Mutating a minibinder against a bacterial dehydratase

The target is 3-hydroxyacyl-[acyl-carrier-protein] dehydratase from Dinghuibacter, possibly a single domain of it.

Target sequence: MTLMDDFYRVSAHQLTDGLLQATLVFDPAHRIFEGHFPGQPVVPGVCMMQIVKELVEKYVLGTPTRLTHADAAKFLRMIDPRETASVEAEVRHENGKVVARLYSGDTVYFKYTATFKTR

Starting binder sequence: GDEIRIDNVRARNARLSVRQEGDDLIFIFEARDPNRPAEVEVGPPPPGIRATVTERKPKRVVIRYNLFPDQ

Structure prediction before any mutation:
């Protein structure tokens, strides 16, 4: 099960020298936003972690993965999909370590360092 | 301070580590200052996401998130 093509879609992506750059477009009508939060939809932080995993699986490694641990997840700004319909994902993979951020222009919403391995 | 705010959770005097078991994300909050409890407040999760507190000790709180509970 994935959030991709349900909660969000990838409208553009490019992998260059171990760096993935992807454009994510959220579905502001998704049921997740109905109660998170009434009157002010916010992309959940757990969803942002799942999105990074899905991007790594599909565009970086090409195979199912498992998050083994993360000690450095930073939730810096809320993403309201009505105000910010899309964000950029920057994902670098080196030797099993993933460093990712979600941003738009100069605004960074989420920063994440994690270790993944194939299932 | 060093407050962690994520979704339905607010935590003080805590550091967060995350791992995966099956398709679930396991959030582990541990006291940063070992002489004080980790203060972890847990509200309702986002709709369509199940969150269960599986451990609650003075210095350690564990929350299991299932993003696909209807599957």
């Amino acid at each position: 099960m994935t959030l991709m093509d349900d909660f969000y879609r990838v409208s553009a992506h490019q992998l260059t020298d171990g760096l993935l750059q992807a454009t994510l477009v959220f579905d502001p009508a998704h049921r997740i936003f109905e109660g998170h939060f009434p009157g002010q939809p916010v992309v959940p932080g757990v969803c942002m972690m799942q999105i990074v995993k899905e991007l790594v699986e599909k565009y970086v490694l090409g195979t199912p993965t498992r998050l083994t641990h993360a000690d450095a997840a930073k939730f810096l700004r809320m993403i309201d999909p009505r105000e910010t319909a899309s964000v950029e994902a920057e994902v670098r993979h080196e030797n099993g370590k993933v460093v990712a951020r979600l941003y738009s222009g100069d605004t960074v919403y989420f920063k994440y360092t994690a270790t993944f391995k194939t299932r | 301070g060093d407050e962690i705010r994520i979704d339905n959770v607010r935590a003080r005097n805590a550091r967060l580590s995350v791992r995966q078991e099956g398709d679930d994300l396991i959030f582990i909050f541990e006291a940063r200052d070992p002489n004080r409890p980790a203060e972890v407040e847990v509200g309702p999760p986002p709709p369509g996401i199940r969150a269960t507190v599986t451990e609650r000790k003075p210095k350690r709180v564990v929350i299991r998130y299932n993003l696909f509970p209807d599957q």

Every structure and every effect on binding described here comes from computation, and none has been measured.

1. What does R5P do to the binder's first strand, where the arginine only grazes target F75? The calculation is indifferent. Proline makes no lasting contact and binder I6 loses target G45, so these contacts seem to matter little. The starting design remains the parent, meaning the best design so far, on which each mutant is built until another is favored over it.

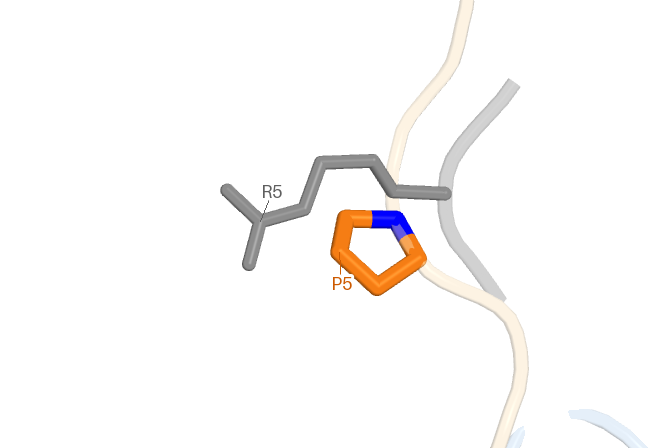
R5P, with no target residue near enough to draw; in all close-ups the old side chain is gray, the new one orange and target residues blue. Throughout, dashed lines are the polar contacts of just the one model drawn; the text follows the consensus of the predictions, so the two can differ.

2. Binder R10 has no regular partner on the target, while F27 rests against target V46 and M49. How does R10Y/F27A fare? It is strongly disfavored by the calculation. Neither new residue holds a contact, although binder D7 settles against target G45 and V46. Removing the phenyl ring may leave a hydrophobic gap, but the tyrosine could also be responsible.

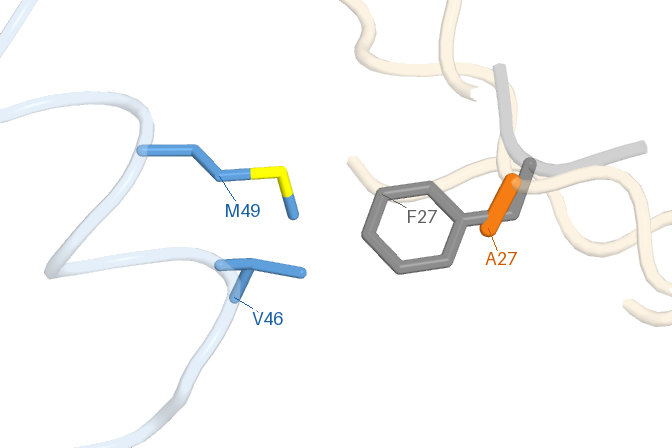
F27A beside target V46 and M49.

3. Binder Q20 lies against target K53, R66 and L67, hydrogen bonding to the backbone of that leucine through both its main chain and its side chain. The binder's own L67 touches target V46, C47 and Q50. What follows from Q20K/L67I? The pair is predicted to be very harmful, and the complex cannot be modelled reliably. Lysine might be repelled by the basic target residues nearby, though the isoleucine's share is unknown.

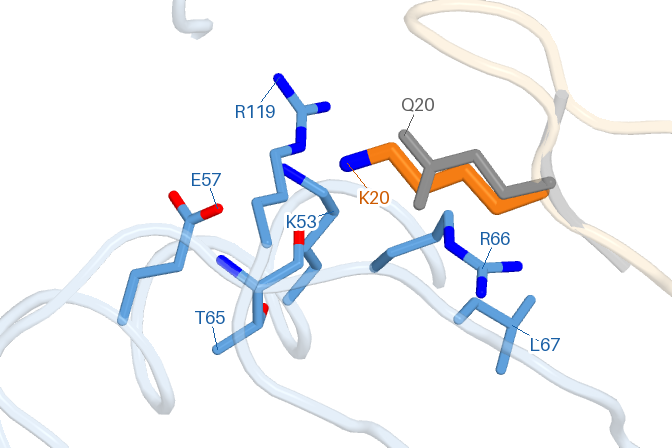
Q20K, overlaid on the parent's pose, with target K53, E57, R66, L67 and R119.

4. What if Q20A alone trims the glutamine that meets target K53, R66 and L67? The calculation heavily disfavors it. Alanine still touches target L67, but the other contacts and the hydrogen bonds disappear. The side chain probably helps fasten this binder strand to the target's strand.

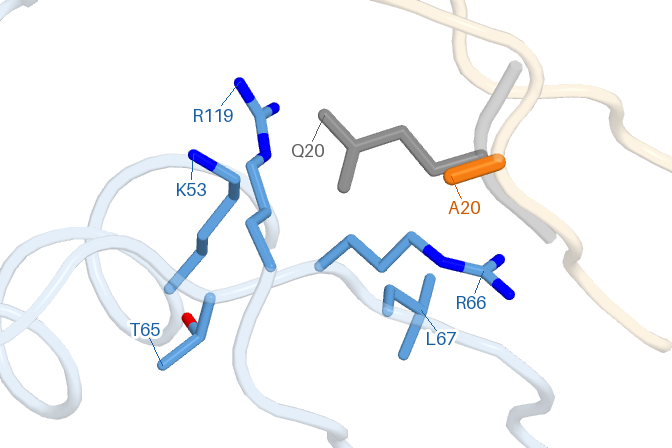
Q20A among target K53, R66, L67 and R119.

5. Binder D7 sits against target H36 and P44 and hydrogen bonds to the backbone of G45 and V46, while binder L25 just reaches target V46, M49 and L67. How does D7L/L25F compare? It is predicted to be harmful. Phenylalanine presses against those three residues and Q50, and leucine touches H36, P44 and V46, but the hydrogen bonds are gone. Target G45 and V46 begin a helix, where free backbone NH groups suit a carboxylate, so losing aspartate is a plausible cause, though it is not tested alone.

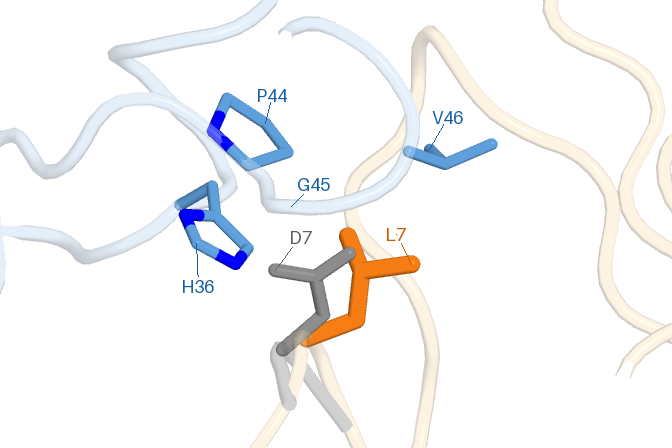
D7L with target H36, P44, G45 and V46.

6. Can Q20M, which keeps a similar length, stand in for the glutamine beside target K53, R66 and L67? The predicted harm is large. Methionine keeps K53, L67 and the main-chain pairing, but loses R66 and the side-chain hydrogen bond, and binder D70 loses its salt bridge to target R31. Taken with alanine, this suggests that the position needs a polar tip as well as bulk.

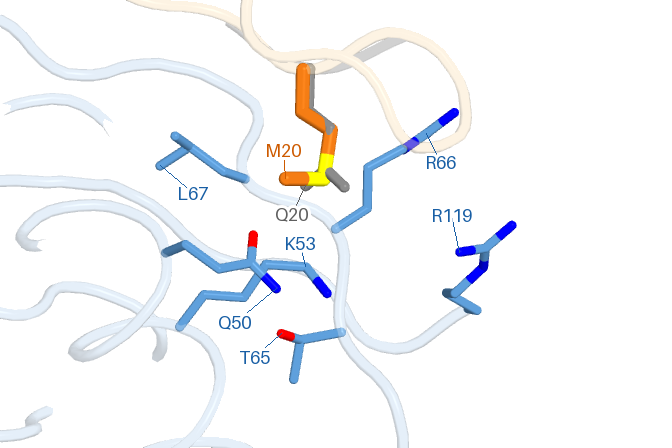
Q20M near target Q50, K53, R66, L67 and R119.

7. Binder D23 forms a salt bridge with target R119, and F27 covers target V46 and M49. What comes of D23Q/F27M? The calculation favors it, and it becomes the parent. Glutamine gives up the bridge and only brushes target M1, and methionine touches V46 and M49 lightly. Meanwhile binder S17 gains target D71, and binder L25 gains V46. The binder may seat itself better, but the contacts do not clearly explain the gain or assign it to either mutation.

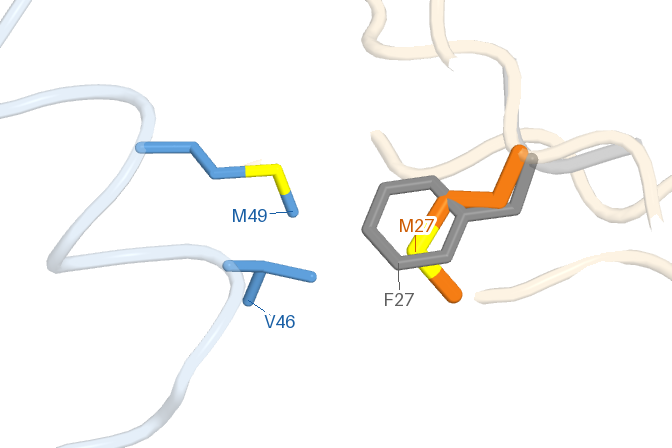
F27M next to target V46 and M49.

8. Binder S17 now meets target D71, and R19 skims target L67 and T68. Does moving the charges with S17R/R19E matter? The change is predicted to be harmless, with no benefit. The new arginine only grazes target A70 and D71, without a salt bridge, and glutamate skims the same residues as its predecessor. Both side chains seem peripheral.

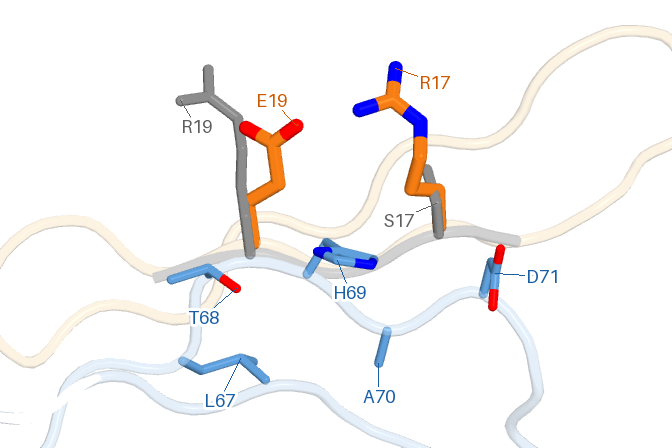
S17R/R19E along target L67, T68, H69, A70 and D71.

9. What happens when Q20E puts a negative charge on the residue facing target K53, R66 and L67? It is predicted to be helpful, and is carried forward as the parent. Glutamate preserves the hydrogen bonds to the backbone of target L67 and adds salt bridges to K53 and R119. It has nearly the shape of glutamine, so the gain probably comes from matching this basic patch.

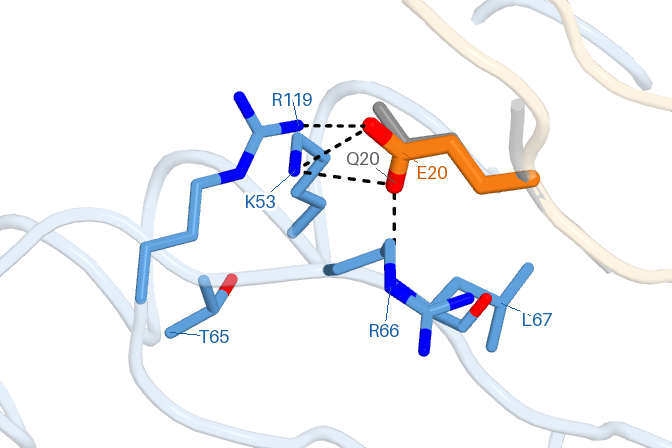
Q20E with target K53, R66, L67 and R119.

10. Binder E20 holds those bridges and hydrogen bonds, and P46 leans on target H36 and P44. Where does E20L/P46H lead? The calculation strongly disfavors it and finds no trustworthy binding arrangement. Leucine lacks a polar tip, like the alanine and methionine tried earlier, although replacing the rigid proline may also disturb its loop.

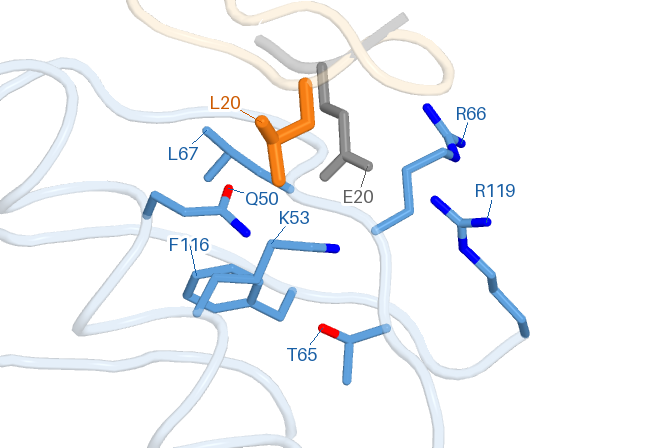
E20L, overlaid on the parent's pose, with target K53, R66, L67 and R119.

11. Binder M27 contacts target V46 in the current parent. What does shortening it with M27A do? The mutation is predicted to be harmless, and the parent stays. Alanine loses the contact, while binder D7 picks up target G45. A large side chain is apparently dispensable here, so the result for R10Y/F27A may reflect the tyrosine or the different parent.

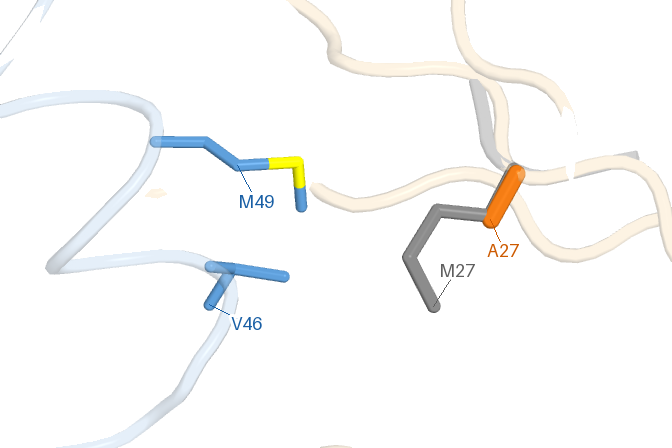
M27A opposite target V46 and M49.

12. Binder Y65 lies on target V46, and binder L67 on target V46, C47 and Q50. What is the effect of Y65D/L67A? It is predicted to be severely harmful, leaving no dependable model of the complex. Together the mutations strip hydrophobic cover from the target helix and place a charge near V46. Either could account for the loss.

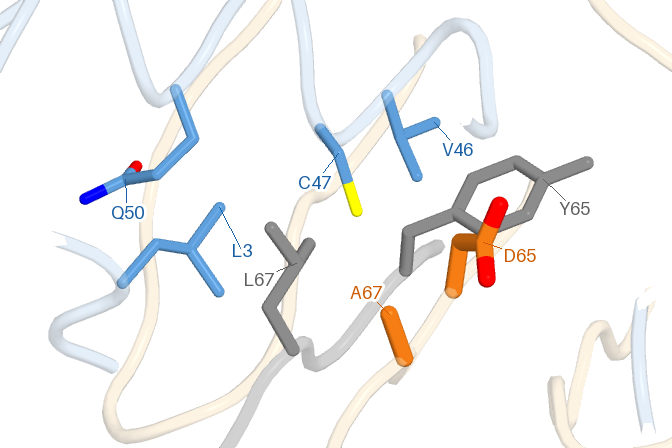
Y65D/L67A around target L3, V46, C47 and Q50.

13. How does the interface respond to S17Y, a ring in place of the small serine beside target D71? The calculation shows no preference. Tyrosine touches the same aspartate, and binder E20 lies closer against target K53. With serine, arginine and tyrosine all tolerated, position 17 probably has room to spare.

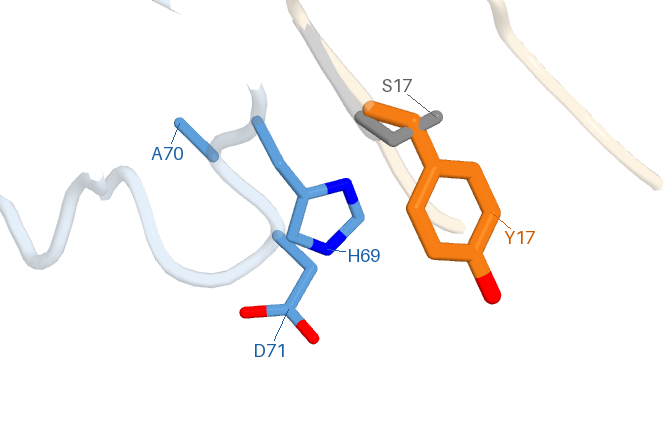
S17Y by target H69, A70 and D71.

14. Binder E20 bridges to target K53 and R119, and P47 nestles against target I32, G35 and H36. What about E20Q/P47H? This mutant is disfavored by the calculation. Glutamine retains the hydrogen bonds to target L67 but forfeits the bridges, and histidine trades the proline's partners for target R31. Undoing the helpful Q20E could be explanation enough, so the histidine's effect remains unclear.

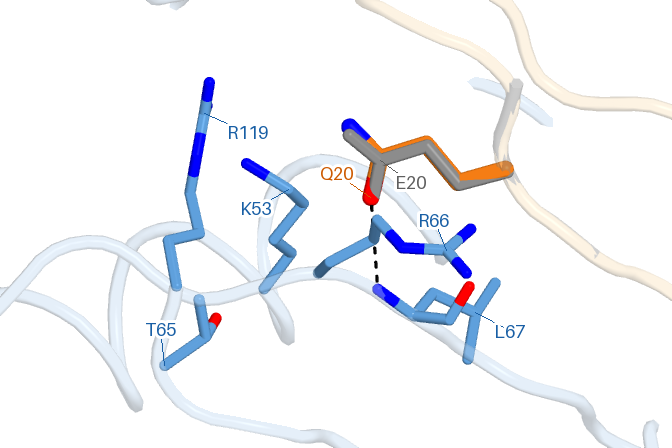
E20Q amid target K53, R66, L67 and R119.

15. Binder R19 has only a glancing contact with target L67 and T68. Does R19K register? No real change is predicted. Lysine keeps both the charge and the faint contact, and since glutamate was also tolerated, this side chain likely contributes little.

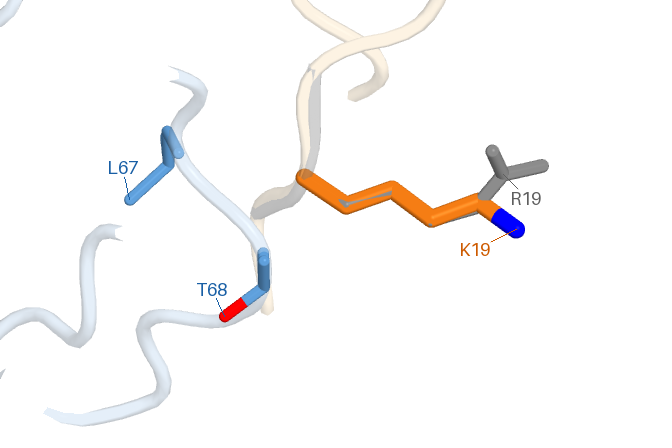
R19K alongside target L67 and T68.

16. Binder V18 touches target M49 and L67 and pairs its backbone with target A70, while binder Y65 covers target V46. What does V18M/Y65F bring? It is predicted to be harmless but no better. Methionine keeps M49 and the backbone pairing while exchanging its L67 contact for A70, phenylalanine stays on V46, and binder L25 gains V46 and M49. Hydrophobic character seems sufficient at both positions, with little need for the tyrosine hydroxyl.

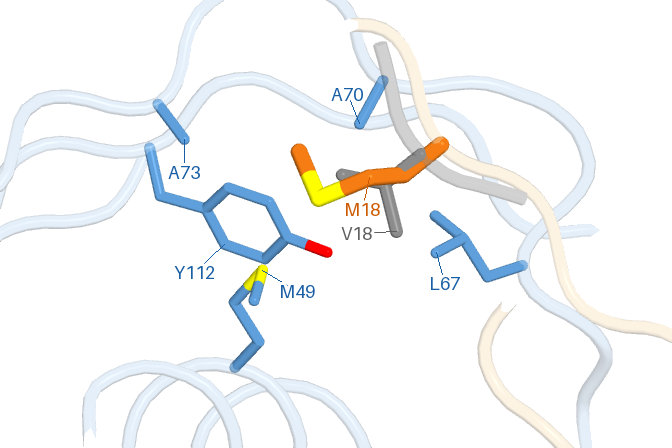
V18M with target M49, L67, A70, A73 and Y112.

17. What if E20Q/M27A changes both the glutamate bridging to target K53 and R119 and the methionine on target V46? The combination is predicted to be harmful. The bridges and the methionine's contact vanish, and binder D7 slips off target H36. Because M27A alone was harmless, the lost charge is the likelier cause.

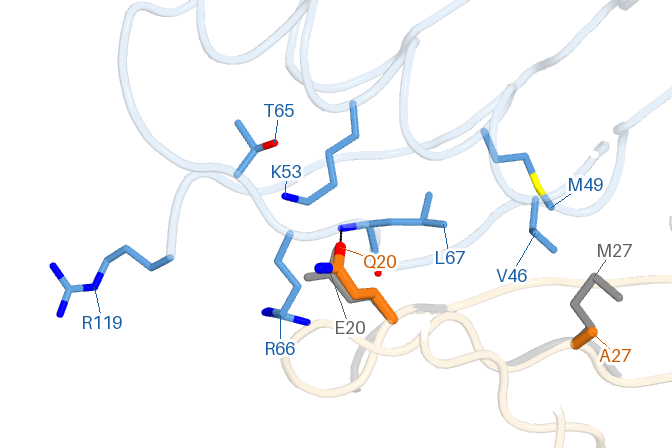
E20Q/M27A with target V46, M49, K53, L67 and R119.

18. Take the same E20, with its bridges, and binder P47, against target I32, G35 and H36. How does E20N/P47I turn out? It is favored by the calculation and becomes the parent. Asparagine has no salt bridges but keeps the hydrogen bonds to target L67 and still touches K53, while isoleucine meets only G35. Binder N8 gains target F37, binder L25 gains V46 and M49, and binder L67 leaves V46. A shift in seating may outweigh the lost charge, though neither mutation can be credited separately.

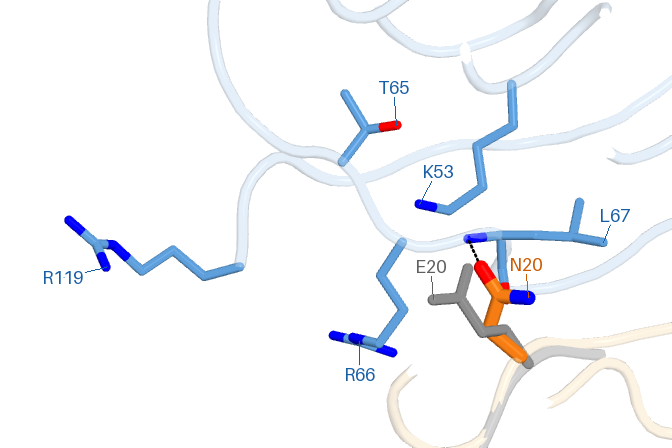
E20N facing target K53, R66, L67 and R119.

19. Binder I6 rests on target G45 and F75, and I47 on target G35. What does I6V/I47M change? The calculation rates it level with the parent, which is retained. Valine and methionine keep the same partners, suggesting that both sites accept some variation in hydrophobic shape.

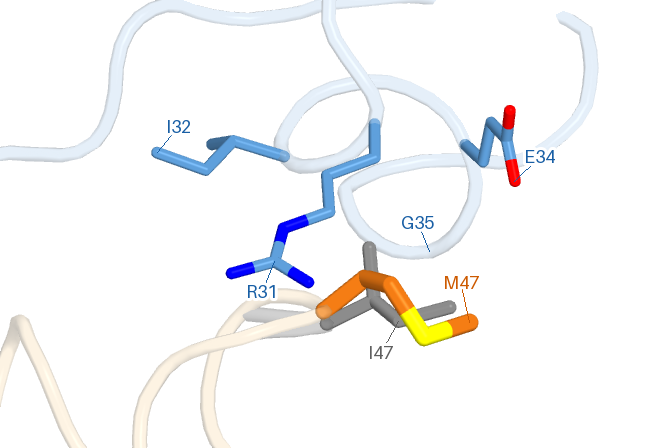
I47M near target R31, I32, E34 and G35.

The best design overall is the eighteenth mutant. It differs from the start by Q20N/D23Q/F27M/P47I and is strongly favored over it by the calculation, with a confidently modelled interface.

Final binder sequence: GDEIRIDNVRARNARLSVRNEGQDLIMIFEARDPNRPAEVEVGPPPIGIRATVTERKPKRVVIRYNLFPDQ

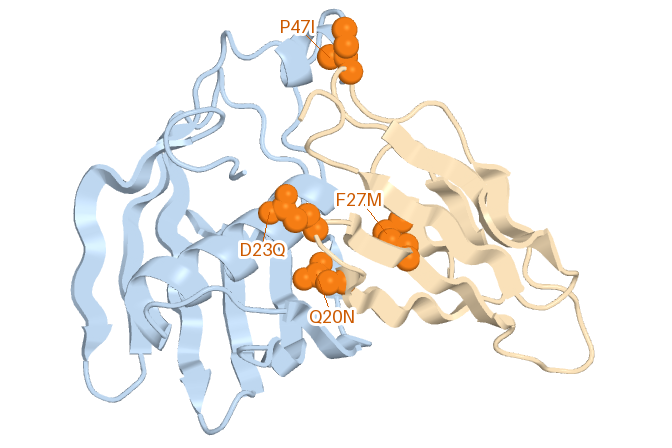
The final complex, with the target pale blue, the binder pale orange and side chains that differ from the start as orange spheres.

The predictions favor a binder strand that pairs with the target backbone at A70 and L67, through binder positions 18 and 20. Position 20 gives the clearest lesson: it wants a polar side chain that hydrogen bonds to the backbone of target L67. Glutamate is favored over glutamine beside target K53 and R119, and asparagine serves in combination with P47I. Alanine and methionine are strongly disfavored there, as are the double mutants carrying leucine or lysine.

The models also support hydrophobic cover for the target helix bearing V46, M49 and Q50, supplied by binder positions 18, 25, 65 and 67, with F68 reaching Q50 and the target's N-terminus. Avoid stripping positions 65 and 67 together. Binder D7 at the start of that helix and P46 against target H36 and P44 look worth keeping, although the evidence comes only from double mutants. Binder positions 5, 17 and 19 appear permissive, 6 and 47 accept the similar hydrophobic residues tried, and 27 can be small in at least one parent.